Student: The target is a GHKL domain-containing protein from an unclassified Butyrivibrio: MISNLIENAIHACEKVPENERRIDINARYKSRLLIEISNSCADKIVLDAEGHPFSNEENHGIGTRSVLNFINQTDSEIRYIAEEKTFKVRMLVS

The starting binder is a nanobody: QVQLVESGGGLVQVGGSLRLSCVVSGSTSPLFFLGWYRQAPGKRREMVADISSRGRAAYAGSVKGRFTISRDNAKKTSYLQMNNVKPEDTGVYYCRLLDYDDYWGQGTQVTVSS

Predicted complex (target, then binder):
Amino acid sequence: MISNLIENAIHACEKVPENERRIDINARYKSRLLIEISNSCADKIVLDAEGHPFSNEENHGIGTRSVLNFINQTDSEIRYIAEEKTFKVRMLVS
Amino acid sequence: QVQLVESGGGLVQVGGSLRLSCVVSGSTSPLFFLGWYRQAPGKRREMVADISSRGRAAYAGSVKGRFTISRDNAKKTSYLQMNNVKPEDTGVYYCRLLDYDDYWGQGTQVTVSS
Repeated sequence: MISNLIENAIHACEKVPENERRIDINARYKSRLLIEISNSCADKIVLDAEGHPFSNEENHGIGTRSVLNFINQTDSEIRYIAEEKTFKVRMLVS
Repeated sequence: QVQLVESGGGLVQVGGSLRLSCVVSGSTSPLFFLGWYRQAPGKRREMVADISSRGRAAYAGSVKGRFTISRDNAKKTSYLQMNNVKPEDTGVYYCRLLDYDDYWGQGTQVTVSS
């Protein structure tokens, strides 16, 4: 699951000018594991009405169903945050 | 700015019932875990109950069967229904939002009297 998120972040950075590429990973423990993975992106990521990135988009969608299945099965929490040049995934793993 | 405001605390007789509420303001996103903790004088703050965004609840053993946590996601509110209260339930009750950041309310006093 985490490797899928990191691979997505790396892939998203490939279209960003090399001097502007950035991936940040922050983790901490507050009774549960809290993780934020942020990456630079060339264009703002589009989210659906549920706040998820679209499946089957160009450069898809890589493991999104797998990540969401994991989140649901473990009763964890996930939030996607789409900014103009930054995409963030915040998780609370139960 | 995220703020948590507890209400509903007060004096309750042993065996009685009390309902606590916590309203979360200042968040534009659906909330992650909501919880209730308590602290009696001279003791550490302890978990009482928490509840996931999907409504799955967990309880401390000392309150299981007597307390019920619930949430209203549209109102960004959590509730703690306290039934059959005991003297050891006396303390300050704190609402918690565990999102990527960790947020706490100011606390509401619950006092169980005989």

Where do they meet?

Tutor: Mostly on target strands carrying Arg28, Leu34, Glu77, Arg79 and Leu92, and on loops bearing Lys30, Ser31, Arg32 and Asp75. Numbering is sequential along each chain, without an antibody scheme. All structures and binding changes here are computed, and none is measured. Each mutant is compared with the template, the best design so far.

Student: The binder's Phe33, in CDR1, packs against target Arg32, Glu77 and Leu92, and its Arg96, in CDR3, hydrogen-bonds to target Ser31. Is Phe33→Pro + Arg96→Phe expected to enhance or reduce affinity?

Tutor: It is expected to reduce it greatly, and no reliable pose emerges. Losing either the aromatic packing or the hydrogen bond could be responsible.

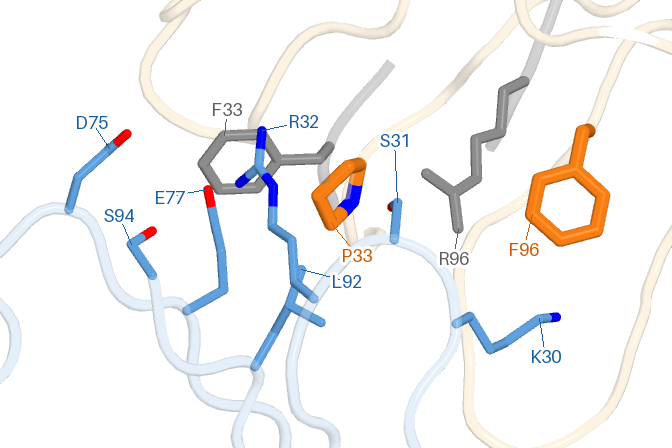
Phe33→Pro + Arg96→Phe near target Ser31, Arg32, Glu77 and Leu92, with old side chains gray, new ones orange and target residues blue. Dashes in these pictures mark polar contacts in a single prediction; only those that persist from model to model count as bonds in the text.

Student: Binder Ser29, in CDR1, rests against target Arg79, which also forms a salt bridge with CDR3's Asp99. What happens to affinity with Ser29→His + Asp99→Gly?

Tutor: Predicted affinity falls sharply, and the complex is too uncertain to read. Histidine adds bulk and glycine may loosen CDR3, but their effects cannot be separated.

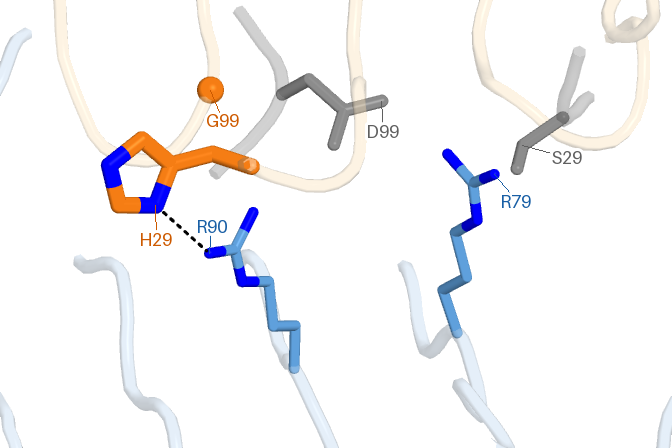
Ser29→His + Asp99→Gly near target Arg79 and Arg90.

Student: Binder Asp50, in CDR2, forms a salt bridge with target Arg32. Is Asp50→Ser likely to harm binding?

Tutor: Yes, likely severely, with no dependable placement of the binder. Serine is short and neutral, which suggests that Arg32 needs its acidic partner.

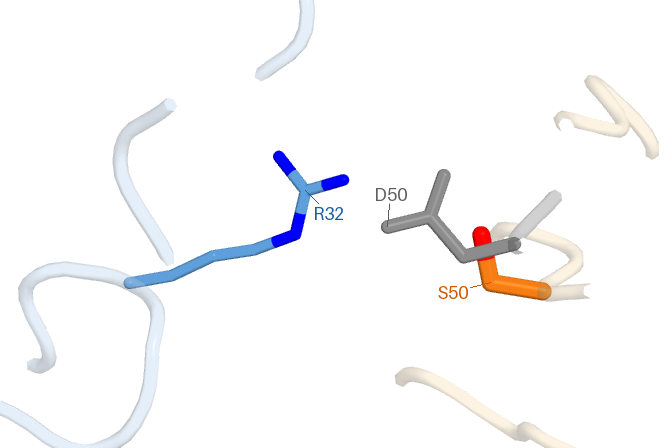
Asp50→Ser beside target Arg32.

Student: CDR2's Ser53 hydrogen-bonds to target Glu77 through both backbone and side chain. How does Ser53→Arg affect recognition?

Tutor: Predicted recognition improves, and this becomes the template. Arg53 lies along Glu77 and forms a salt bridge with it, while binder Tyr100 gains contact with target Leu34. A long, positive side chain probably suits this acidic patch.

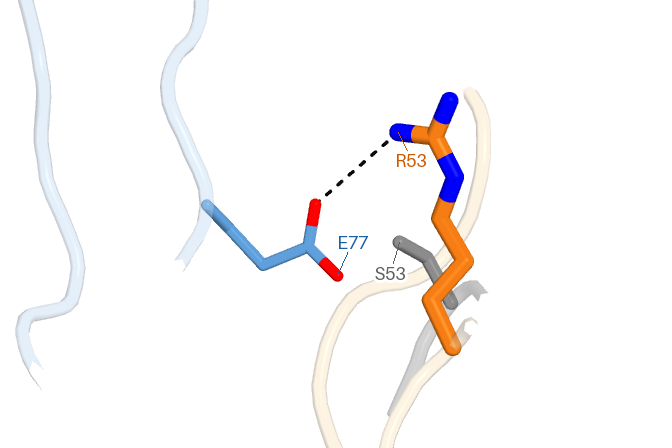
Ser53→Arg beside target Glu77.

Student: Next door, binder Arg54 forms salt bridges with target Asp75 and Glu77 and hydrogen-bonds to the backbone of Ser76. Does Arg54→Asp reduce binding?

Tutor: Yes, predicted binding drops steeply, and no convincing pose remains. Placing a carboxylate beside two others presumably turns attraction into repulsion.

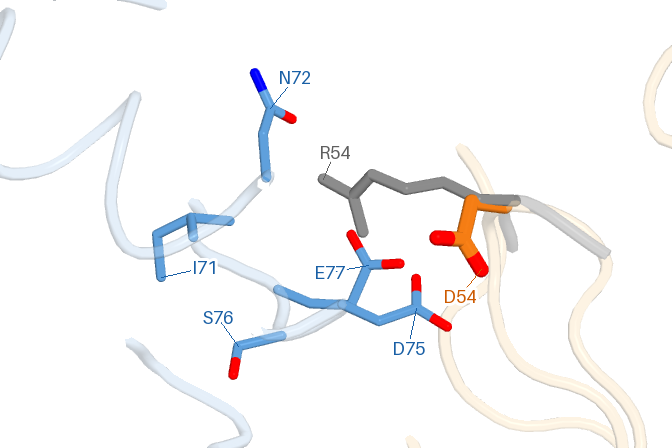
Arg54→Asp, overlaid on the template's pose, near target Asp75, Ser76 and Glu77.

Student: In CDR1, Phe32 packs against target Glu77, Ile78, Arg79 and Leu92, while binder Arg53 pairs with Glu77. Should Phe32→Tyr + Arg53→Asn enhance or reduce affinity?

Tutor: A large reduction is expected. Tyr32 loses contact with Ile78, and Asn53 holds Glu77 only by a backbone hydrogen bond. The missing salt bridge is a plausible cause, though this pair cannot isolate it.

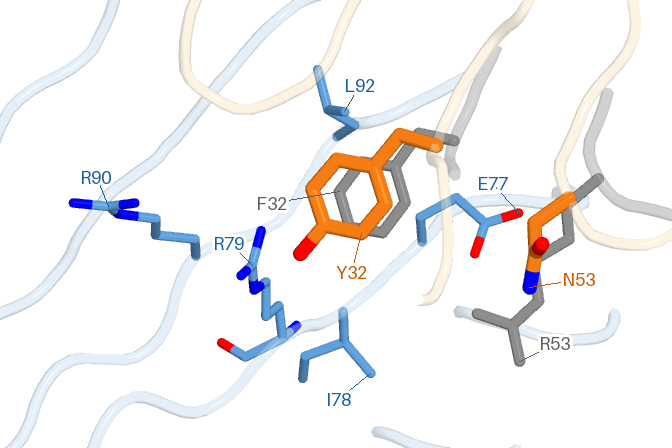
Phe32→Tyr + Arg53→Asn near target Glu77, Ile78, Arg79 and Leu92.

Student: CDR3's Asp101 makes a salt bridge with target Arg28. What happens to affinity with Asp101→Pro?

Tutor: It falls a long way in the prediction, leaving no trustworthy pose. Proline removes the charge and restricts the backbone, and either could unsettle the loop.

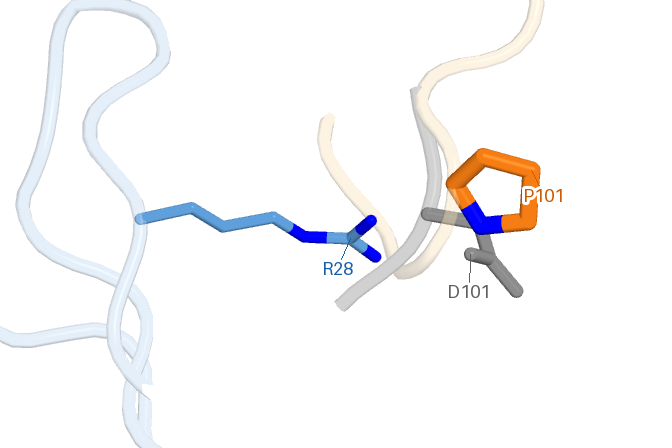
Asp101→Pro, overlaid on the template's pose, near target Arg28.

Student: Back to binder Arg96 and its hydrogen bond to target Ser31. Is Arg96→Asp likely to be harmful?

Tutor: Yes, likely very harmful, despite new contacts. Asp96 pairs with target Lys30, and binder Tyr37 and Asp50 hydrogen-bond to Ser31. But CDR3 loses Asp101's bridge to Arg28, Tyr100's packing on Leu34 and Asp102's on Lys30. The reversed charge seems to rearrange the loop at a net cost.

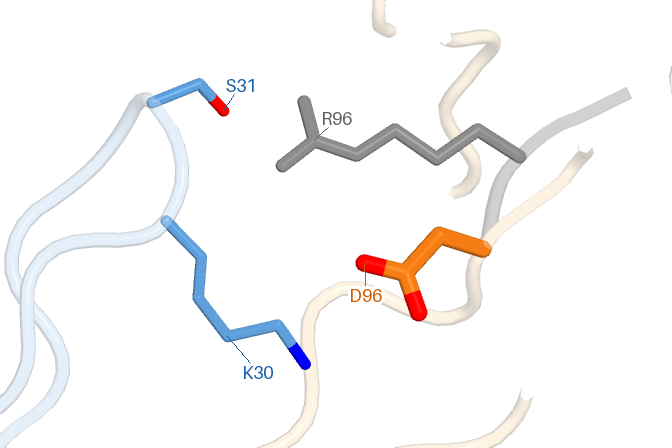
Arg96→Asp near target Lys30 and Ser31.

Student: Binder Asp99 pairs with target Arg79. What does Asp99→Tyr do to recognition?

Tutor: Predicted recognition suffers badly. Tyr99 packs against Arg79 and hydrogen-bonds to it, and binder Ser29 gains a bond there too. However, binder Pro30 loses its bond to Arg79, and Phe32 leaves Ile78 and Arg79. The bulky ring may be crowding out CDR1.

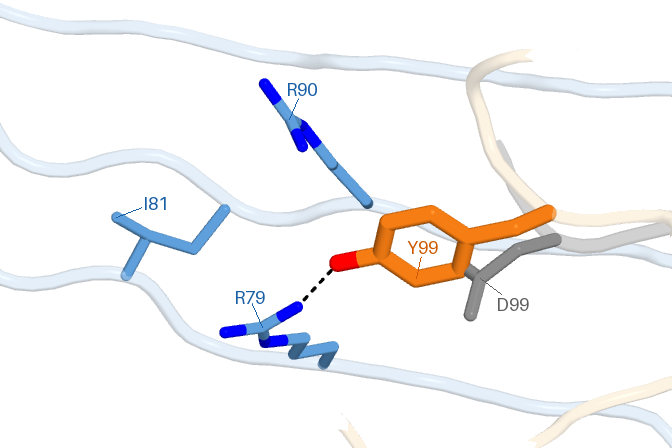
Asp99→Tyr near target Arg79, Ile81 and Arg90.

Student: Binder Arg54 holds target Asp75, Ser76 and Glu77, and binder Arg96 bonds to Ser31. Does Arg54→Gly + Arg96→Glu reduce binding?

Tutor: Yes, heavily in the model, which finds no credible arrangement. Both positions have already fared poorly without arginine, so either swap might suffice.

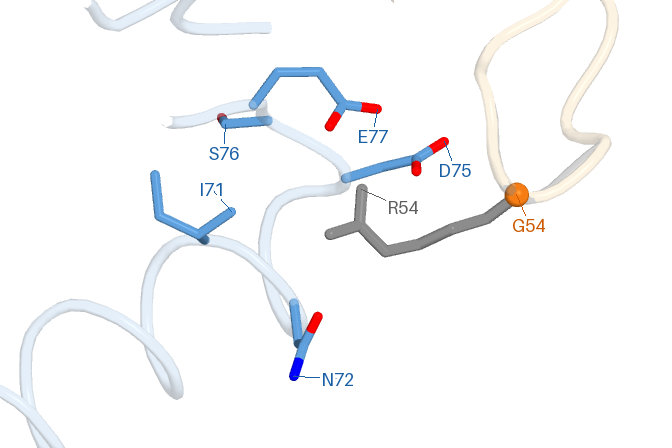
The Arg54→Gly swap, overlaid on the template's pose, near target Asp75, Ser76 and Glu77.

Student: The backbone of CDR1's Pro30 hydrogen-bonds to target Arg79. Is Pro30→Glu expected to enhance or reduce affinity?

Tutor: It is expected to reduce it. Glu30 only grazes Arg79, forming no salt bridge, and binder Phe32 slips off Ile78. Proline's rigidity may help shape CDR1.

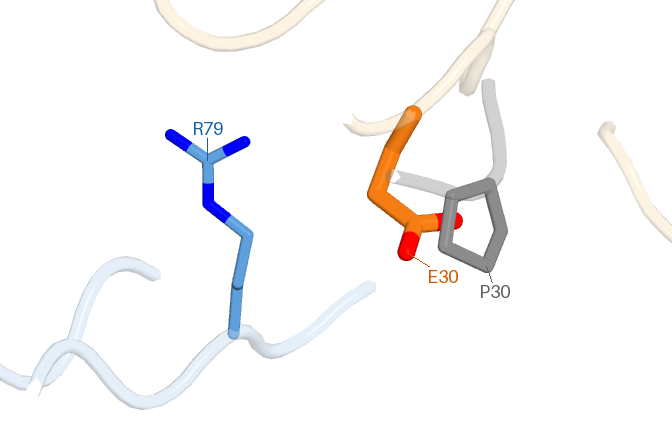
Pro30→Glu beside target Arg79.

Student: CDR3's Leu98 sits against target Lys30, Arg32, Leu34 and Leu92, while binder Arg54 bridges Asp75 and Glu77. What happens to affinity with Arg54→Gln + Leu98→Ile?

Tutor: Predicted affinity plunges, and the pose is unresolved. Glutamine cannot make salt bridges, and isoleucine branches closer to the backbone than leucine. Either may matter.

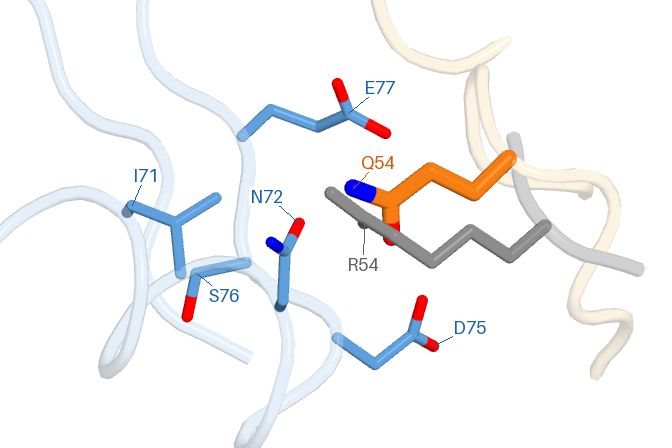
The Arg54→Gln swap near target Asp75, Ser76 and Glu77.

Student: CDR3's Tyr100 lies across target Arg28, Leu34, Ile35, Glu36 and Arg90, with a backbone hydrogen bond to Arg28. Is Tyr100→Arg likely to be harmful?

Tutor: Yes, likely very much so, and no clear binding mode appears. It removes a broad ring and brings positive charge near two target arginines, which probably outweighs any attraction to Glu36.

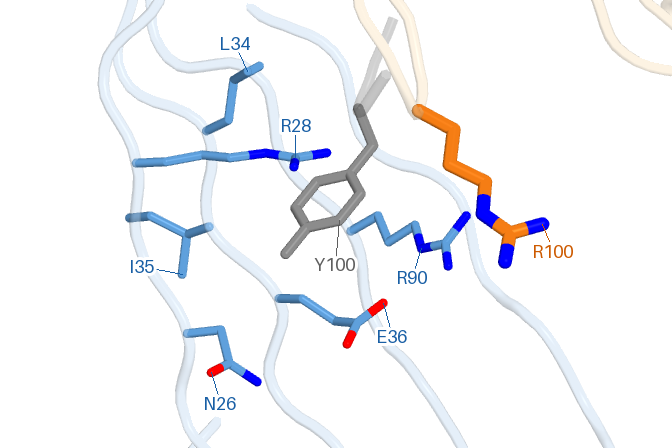
Tyr100→Arg, overlaid on the template's pose, near target Arg28, Leu34, Glu36 and Arg90.

Student: Binder Phe32 touches target Glu77, Ile78, Arg79 and Leu92, and binder Asp99 pairs with Arg79. How does Phe32→Tyr + Asp99→Asn affect recognition?

Tutor: Recognition is predicted to improve, and both swaps enter the template. Tyr32 keeps Glu77 and Leu92, while Asn99 just brushes Leu92. Both leave Arg79, as does binder Pro30. Binder Tyr100 trades packing on Arg28 for Leu92, and binder Asp102 gains a salt bridge to Lys30.

That resettling of CDR3 may explain the gain, though neither swap can be credited alone. It also suggests that the Arg79 bridge is dispensable, and that the earlier Tyr32 mutant suffered mainly from losing Arg53.

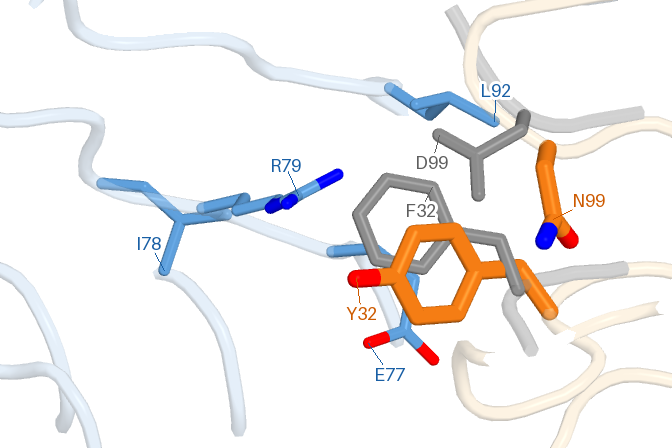
Phe32→Tyr + Asp99→Asn near target Glu77, Ile78, Arg79 and Leu92.

Student: CDR2's Arg56 leans on target Asp75. Does Arg56→Lys reduce binding?

Tutor: No, predicted binding holds, and the template stays. Lys56 hardly reaches Asp75, so that contact probably contributes little.

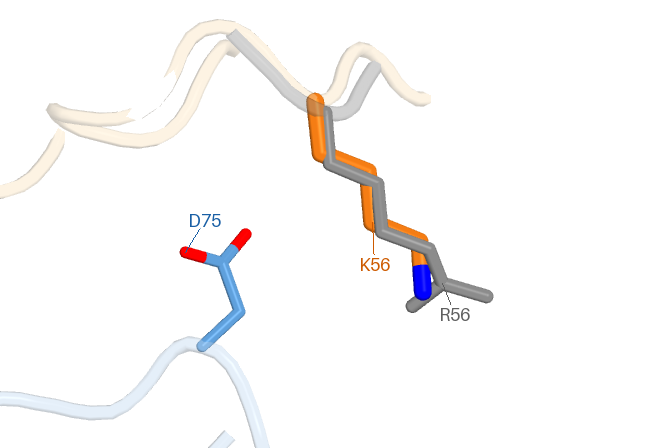
Arg56→Lys beside target Asp75.

Student: At that same contact with Asp75, is Arg56→His expected to enhance or reduce affinity?

Tutor: Neither is expected. His56 packs against Asp75 and adds a hydrogen bond, but earns no place in the template. At this apparently tolerant position, the bond may merely replace one to water.

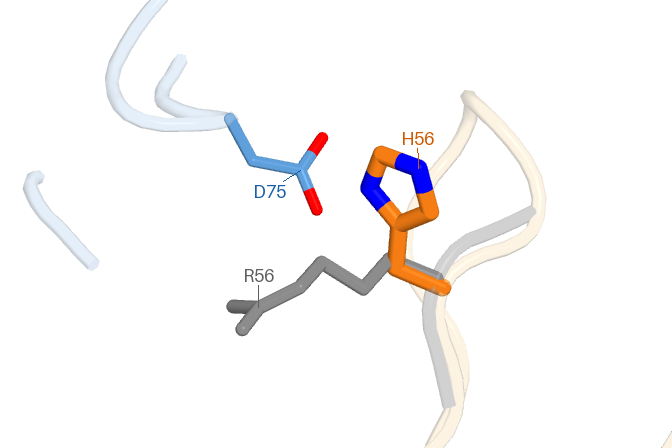
Arg56→His beside target Asp75.

Student: Binder Arg96 now hydrogen-bonds to both target Ser31 and the backbone of Lys30. What happens to affinity with Arg96→Lys?

Tutor: Predicted affinity falls. Lys96 makes only glancing contact with either, while binder Phe33 loses Glu77 and Tyr100 loses Leu92. Charge alone seems insufficient, and arginine's reach and multiple hydrogen-bond donors probably matter.

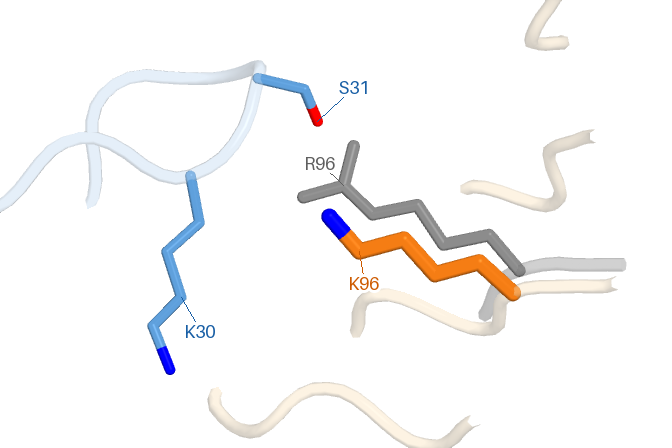
Arg96→Lys near target Lys30 and Ser31.

Student: Binder Leu98 contacts target Lys30, Arg32, Leu34 and Leu92, and CDR3's Asp102 pairs with Lys30. Is Leu98→Ile + Asp102→Glu likely to be harmful?

Tutor: Yes, likely by a wide margin. Glu102 retains the salt bridge, but Ile98 touches only Leu92. Binder Arg96 also loses its bond to Lys30, and Phe33 and Tyr100 lose packing. Isoleucine's shape is the likelier cause, although it is never tried alone.

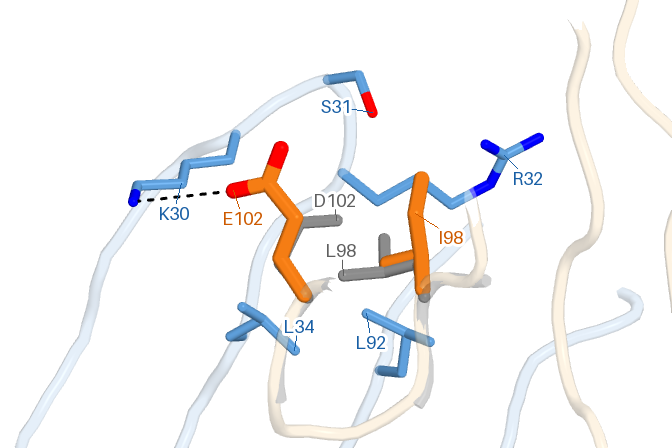
Leu98→Ile + Asp102→Glu near target Lys30, Arg32, Leu34 and Leu92.

Student: Binder Phe33 packs against target Arg32, Glu77 and Leu92, and binder Arg56 against Asp75. What does Phe33→Tyr + Arg56→Phe do to recognition?

Tutor: Predicted recognition looks essentially the same, so neither swap is kept. Tyr33 preserves the packing and adds hydrogen bonds to target Ser94 and the backbone of Asp75, while Phe56 still rests on Asp75. The contacts don't explain why the added bonds bring no gain.

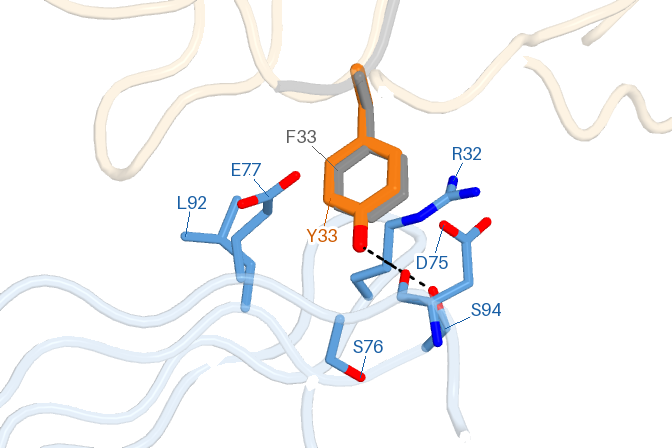
The Phe33→Tyr swap near target Arg32, Asp75, Glu77, Leu92 and Ser94.

Student: Which design comes out best overall?

Tutor: The one carrying Phe32→Tyr + Ser53→Arg + Asp99→Asn. It is predicted to bind far better than the start, with moderate confidence in its modelled interface.

Its sequence is: QVQLVESGGGLVQVGGSLRLSCVVSGSTSPLYFLGWYRQAPGKRREMVADISRRGRAAYAGSVKGRFTISRDNAKKTSYLQMNNVKPEDTGVYYCRLLNYDDYWGQGTQVTVSS

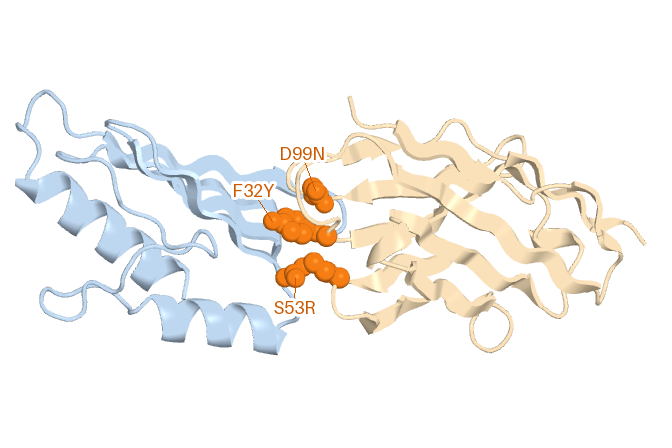
The whole final complex, with the target pale blue, the binder pale orange and side chains that differ from the start as orange spheres.

Student: So what does this target want from a binder?

Tutor: The predictions favor matched charges around a packed centre. In CDR2, that means arginines at 53 and 54 for the target's Glu77 and Asp75, and aspartate at 50 for its Arg32. Around target Leu92 and Leu34, they favor aromatic rings at binder positions 32, 33 and 100, and probably leucine at 98. The target's Lys30 and Ser31 are best served by binder Arg96, with Asp102 supplying a salt bridge. Neutral Asn99 works alongside Tyr32, and position 56 accepts varied side chains.

They argue against acids at binder positions 30, 54 or 96, a bulky ring at 99, arginine at 100 and proline at 101. Even conservative swaps, such as lysine at 96, can cost predicted affinity, and a new contact is a poor trade if it dislodges its neighbours.